# Nanobody side chains at the surface of TusB

A lone glutamate stood out at the binding site on TusB, a sulfurtransferase complex subunit from Gammaproteobacteria. It was the only charged residue in a patch of hydrophobic and neutral polar side chains, against which a 122-residue nanobody was varied. All structures and outcomes here were computed predictions, not laboratory measurements.

Target sequence: MMILHLINQSPFQNDNLNTCLRFIESPDSLLLIENGVYGALQKNPCCDLLQSLSKTTQIYALQPDVLARGIHEKLLPYVKQISYTDFVALSVSHHAVQSWL

Starting nanobody: QVQLQESGGGSVQPGGSLTLSCAASGYTFSILATGWFRQAPGKENEGVAAIDTGGGETTYADSVKGRFTISRDNAKDTVYLRMNSLKPEDTAIYYCASLVKDLRSGLYFNYWGQGTQVTVSS

Numbering runs sequentially along each chain and follows no antibody scheme. At the start, the target's Glu34 formed a salt bridge with binder Lys101 and a hydrogen bond with binder Tyr108, both in CDR3. Much of the remaining interface covered the target helix from Tyr84 to Val92. Each design was built on, and compared with, the best one so far, called the baseline.

## CDR2 beside the target's Thr85

Changing threonine 59 to isoleucine weakened predicted binding. This CDR2 residue had only grazed the target's Thr85, and isoleucine packed against it. The added contact did not explain the decline, though losing a hydroxyl at an exposed edge may have been costly.

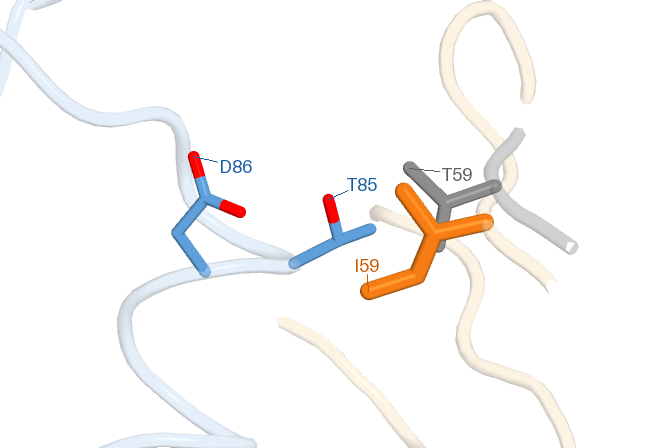
Threonine 59 to isoleucine near target Thr85 and Asp86, with the old side chain gray, the new one orange and target residues blue. In every panel, a dashed line is a polar contact in that particular model; some don't hold up in repeat predictions, and the text doesn't count them.

The design changing aspartate 52 to serine ranked lower. Either residue lay at the fringe of the target's Tyr84 and Thr85, but elsewhere binder Tyr108 stopped packing against target Glu34. The aspartate may have helped indirectly by shaping CDR2.

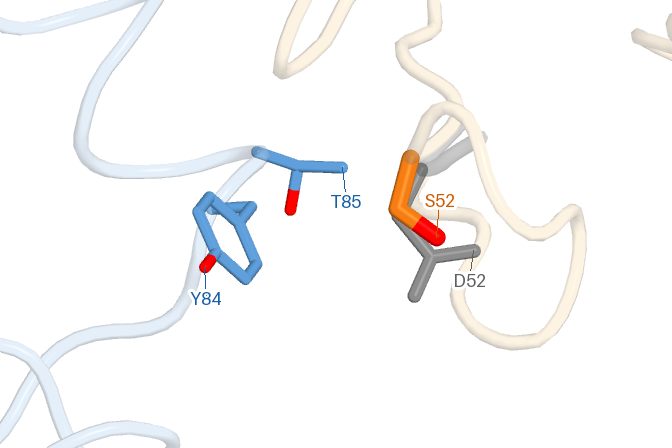
Aspartate 52 to serine near target Tyr84 and Thr85.

## The Glu34 pocket and neighboring surfaces

Tyrosine 108 to arginine was disfavored by the calculation. The tyrosine had nestled among the target's Leu6, Ile33, Glu34 and Phe87, whereas arginine kept no stable contact. The pose shifted, and binder Lys101 lost its salt bridge. A positive charge apparently could not replace a ring in this largely hydrophobic pocket, despite the nearby glutamate.

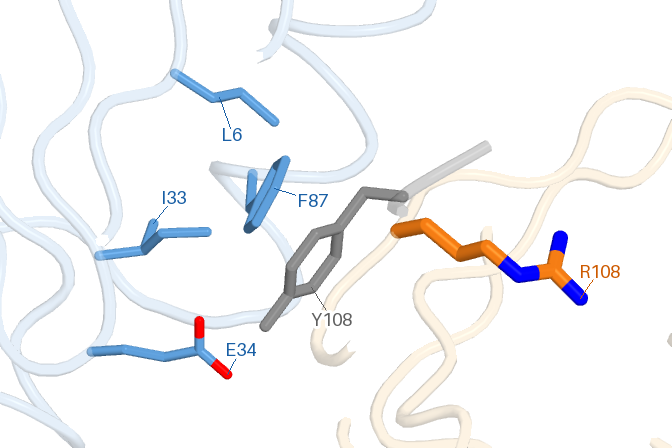
Tyrosine 108 to arginine near target Leu6, Ile33, Glu34 and Phe87.

A design combining alanine 33 to valine in CDR1 with glutamate 57 to leucine in CDR2 came out far behind in the prediction. No reliable binding arrangement emerged. The alanine had rested on the target's Tyr84 and Val88, and the glutamate had hydrogen-bonded to target Ser83 and Thr85. Crowding, lost polar contacts or both could have been responsible.

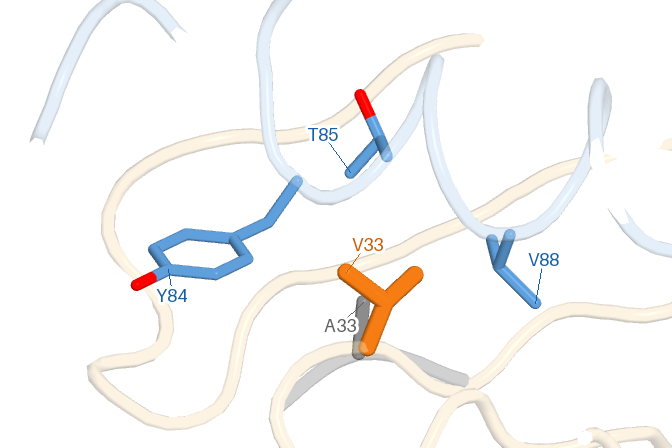
Alanine 33 to valine, laid onto the earlier pose near target Tyr84, Thr85 and Val88.

With leucine 107 changed to arginine, predicted binding was stronger. Leucine had packed only against the target's Leu101. Arginine retained that contact, lay along target Ser99 and hydrogen-bonded to its backbone, while binder Tyr108 gained a backbone hydrogen bond to the same serine. A long side chain with a polar tip seemed to suit this exposed strand. The design became the baseline.

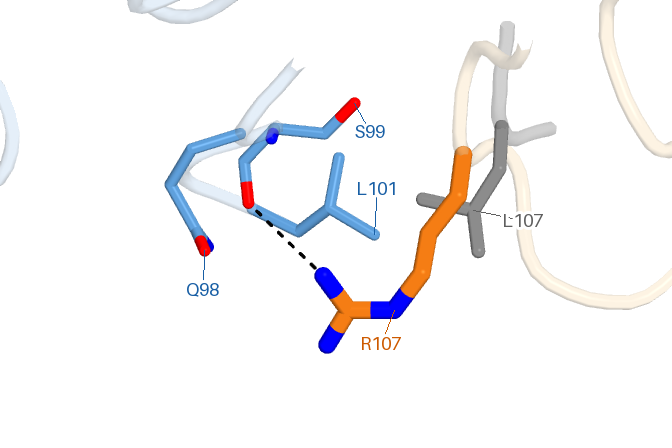
Leucine 107 to arginine near target Gln98, Ser99 and Leu101.

## CDR1 and CDR3 along the target helix

Leucine 32 to tyrosine together with leucine 99 to threonine ranked higher. In CDR1, Tyr32 gave up the leucine's contact with target Tyr84, against which binder Thr53 now packed. In CDR3, the smaller, polar Thr99 kept target Phe87 and traded Val88 for Ser91. Binder Ala33 also left Val88, while binder Asn110 gained packing on target Val92 and a hydrogen bond to the Ser91 backbone. The nanobody may have settled better on the helix, but neither change could be credited alone. Both were carried forward.

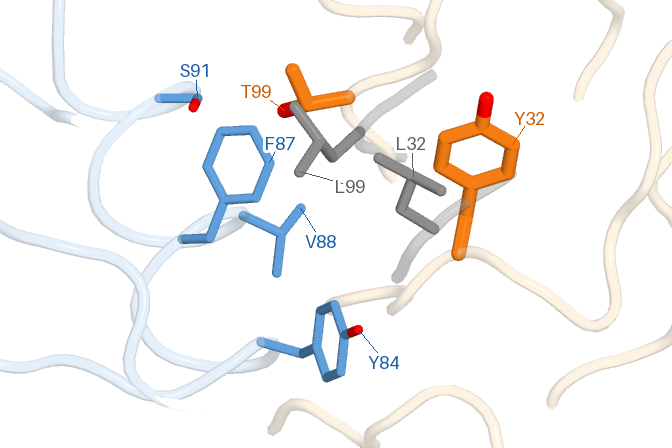
Leucine 99 to threonine and leucine 32 to tyrosine near target Tyr84, Phe87, Val88 and Ser91.

Pairing glycine 35 to arginine with alanine 97 to serine was far inferior by the score. Both original residues had sat just within reach of target Val88. Arg35 packed on target Ser91 and Val92 and bonded to the Ser91 backbone, while Ser97 made no lasting contact. Binder Asn110 lost its hold on that backbone and on Val92, and binder Phe37 left target Ala89. The arginine may have displaced better contacts, although its effect was not isolated.

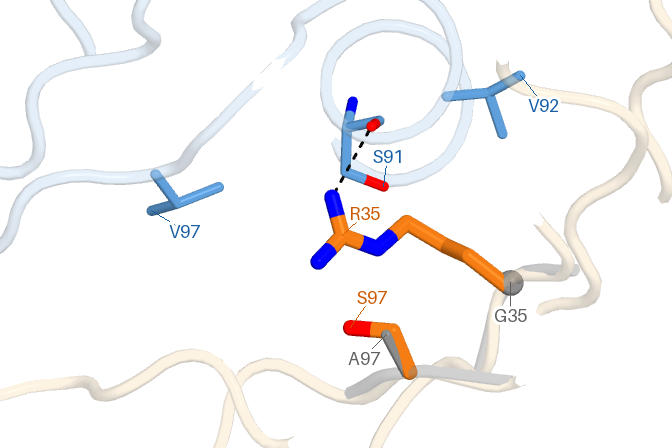
Glycine 35 to arginine and alanine 97 to serine near target Ser91, Val92 and Val97, with the old binder laid onto the new pose.

## The pocket and the surface around Tyr84

Changing tyrosine 108 to phenylalanine weakened predicted binding. The ring still packed against the target's Leu6, Ile33 and Phe87, and the backbone bond to target Ser99 survived. Only the hydrogen bond to target Glu34 disappeared, suggesting that the hydroxyl itself mattered.

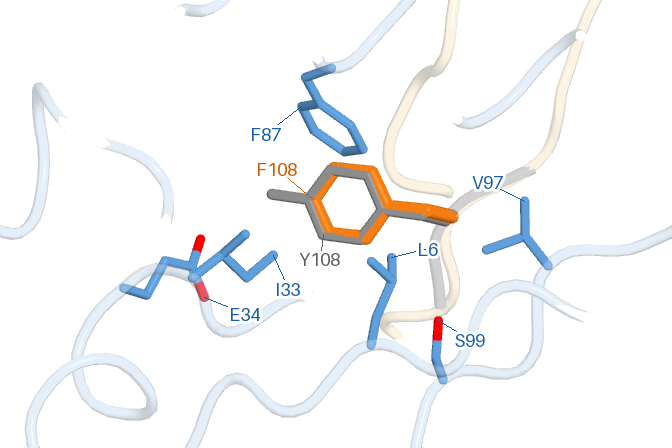
Tyrosine 108 to phenylalanine near target Leu6, Ile33, Glu34, Phe87, Val97 and Ser99.

Alanine 33 to tryptophan was strongly disfavored by the calculation. The alanine's methyl group had fitted against target Tyr84, and with tryptophan the complex could not be placed reliably. Space here was probably tight, which would also fit the earlier design containing valine.

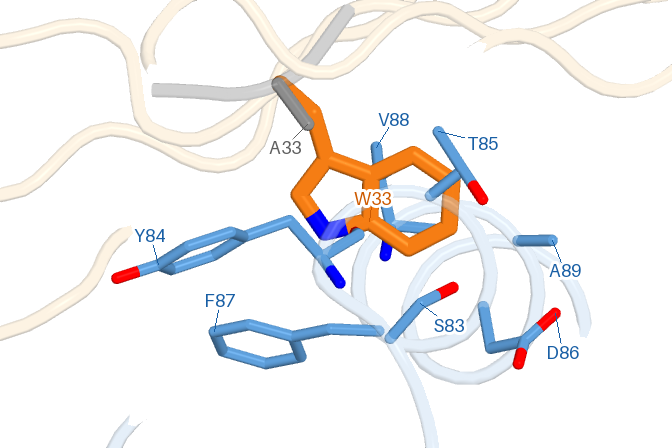
Alanine 33 to tryptophan, laid onto the earlier pose beside target Ser83 through Ala89.

The design changing tyrosine 108 to alanine ranked far lower. It removed both the ring that filled the pocket and the hydroxyl that reached target Glu34, and no dependable pose remained. Together with arginine and phenylalanine, this suggested that the pocket needed aromatic packing as well as a hydrogen bond donor.

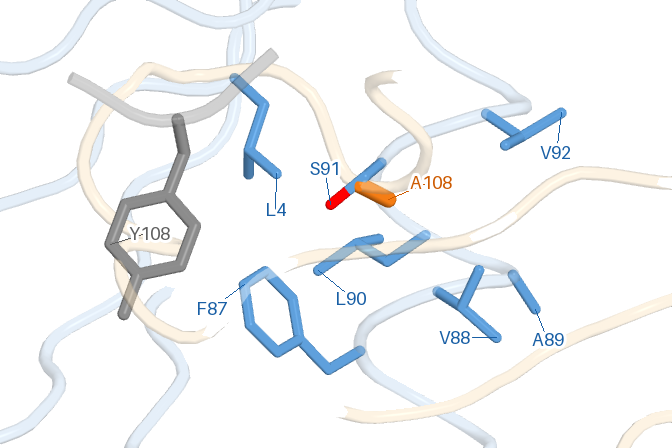
Tyrosine 108 to alanine, laid onto the earlier pose near target Phe87, Val88, Ser91 and Val92.

Predicted binding was much weaker after changing isoleucine 51 to asparagine. Neither residue did more than brush target Thr85. Binder Ala33 gained contact with that threonine, while binder Thr53 lost target Tyr84. These small shifts hardly explained so large a decline. Position 51 usually faces a nanobody's core, so a polar residue may have unsettled CDR2.

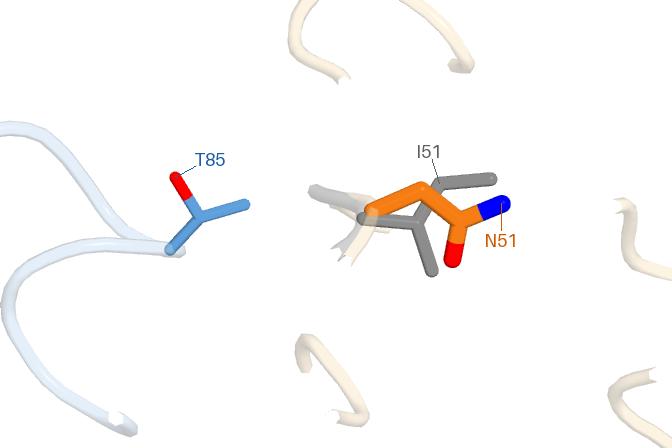
Isoleucine 51 to asparagine near target Thr85.

## CDR3 beside Ser91 and Ser99 of the target

Serine 98 to leucine combined with arginine 107 to leucine fell far behind in the prediction. The serine had scarcely reached target Val88, whereas the arginine had bonded to the target's Ser99 backbone. The design yielded no trustworthy pose. Leucine could not supply that bond, and extra bulk at position 98 may have distorted CDR3, but this design did not separate the effects.

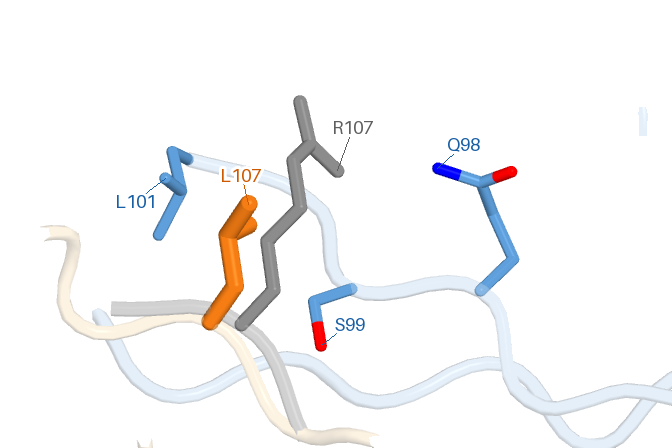
Arginine 107 to leucine near target Gln98, Ser99 and Leu101.

Asparagine 110 to leucine was favored by the calculation. Leucine gave up the hydrogen bond to the target's Ser91 backbone but kept packing on Ser91 and Val92. Binder Thr99 now hydrogen-bonded to Ser91 and binder Ala33 packed on target Thr85, although binder Phe37 lost contact with target Ala89. A hydrophobic side chain plausibly suited the valine better, with Thr99 meeting the serine's polar needs. This design became the baseline.

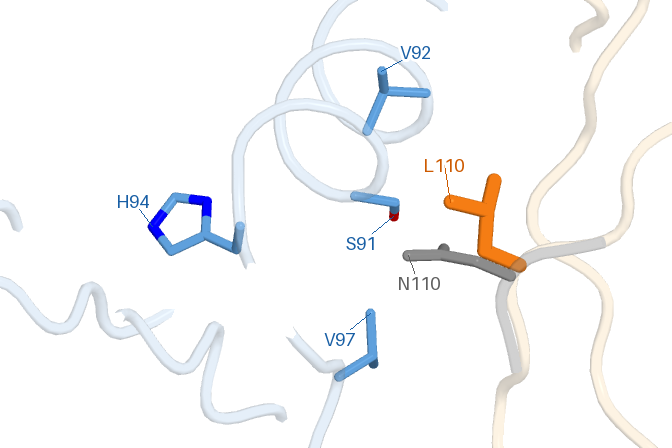
Asparagine 110 to leucine near target Ser91, Val92, His94 and Val97.

Changing leucine 110 to tyrosine proved far inferior by the score. Leucine had fitted against target Ser91 and Val92, but tyrosine gave no credible docked structure. Since asparagine and leucine had both been accommodated, the larger, rigid ring probably exceeded the available room.

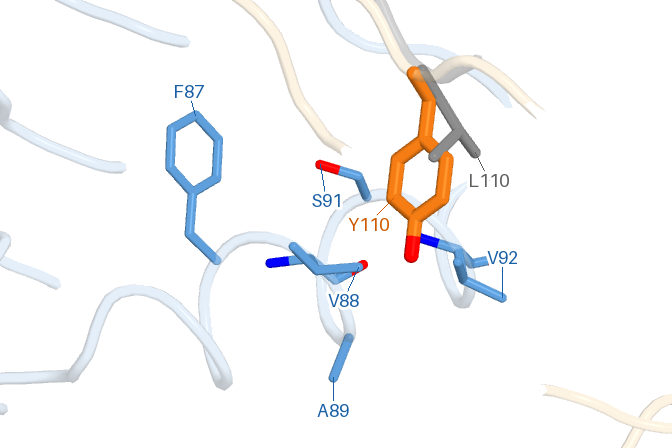
Leucine 110 to tyrosine, laid onto the earlier pose near target Phe87, Val88, Ser91 and Val92.

The design changing arginine 107 to proline ranked lower. Proline still touched target Leu101 but lost both the packing and the hydrogen bond at target Ser99. It lacks a donor and was probably too short to span these residues.

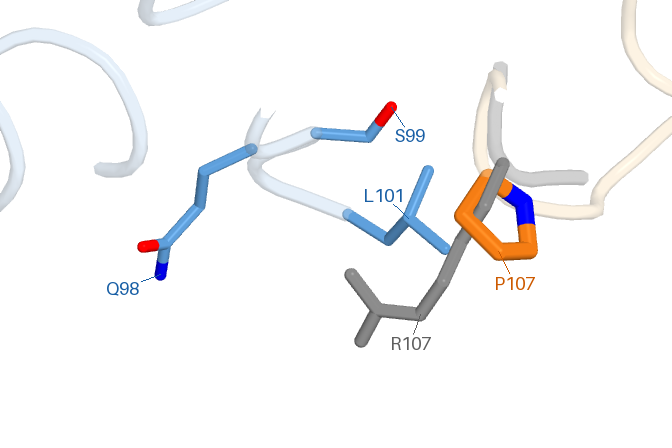
Arginine 107 to proline near target Gln98, Ser99 and Leu101.

On its own, arginine 107 to leucine made predicted binding much weaker. Leucine packed on target Ser99 and Leu101 but made no backbone hydrogen bond, again pointing to the value of arginine's polar tip. This change alone could therefore account for much of the decline when it was paired with Leu98. The contacts did not explain why leucine cost more than proline.

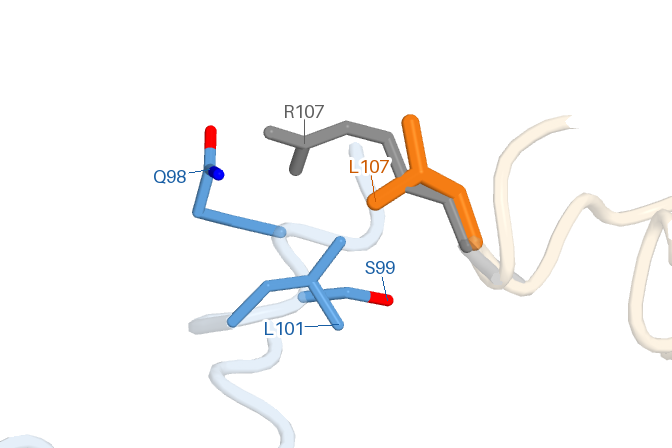
Arginine 107 to leucine near target Gln98, Ser99 and Leu101.

## The whole interface

The best design carried Tyr32, Thr99, Arg107 and Leu110. It ranked far higher than the starting nanobody, and its interface was predicted with confidence.

Final nanobody: QVQLQESGGGSVQPGGSLTLSCAASGYTFSIYATGWFRQAPGKENEGVAAIDTGGGETTYADSVKGRFTISRDNAKDTVYLRMNSLKPEDTAIYYCASTVKDLRSGRYFLYWGQGTQVTVSS

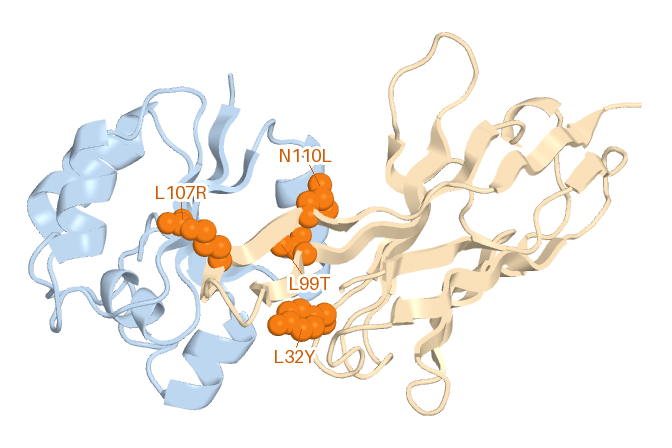
The final complex, with the target pale blue, the binder pale orange and the side chains that differ from the start as orange spheres.

The predictions favored an interface carried mainly by CDR3. Binder position 108 called for tyrosine, with its ring against the target's Leu6, Ile33 and Phe87 and its hydroxyl on Glu34, the salt-bridge partner of binder Lys101. Position 107 favored arginine, which could cover target Leu101 and bond to the Ser99 backbone. Position 110 favored a medium-sized hydrophobic residue against target Ser91 and Val92. Binder Thr99 supplied a hydrogen bond to Ser91, though it was introduced only together with Tyr32. Along the rest of the helix, binder Ala33, Ala50 and Thr53 offered small side chains, and framework Phe37 and Trp112 covered the target's valines.

The calculation disfavored large rings at binder positions 33 and 110, leucine or proline at 107, and every tested replacement of Tyr108. It also favored leaving Ile51, Asp52 and Thr59 unchanged despite their marginal contacts, and avoiding the paired changes at 33 and 57 or at 35 and 97.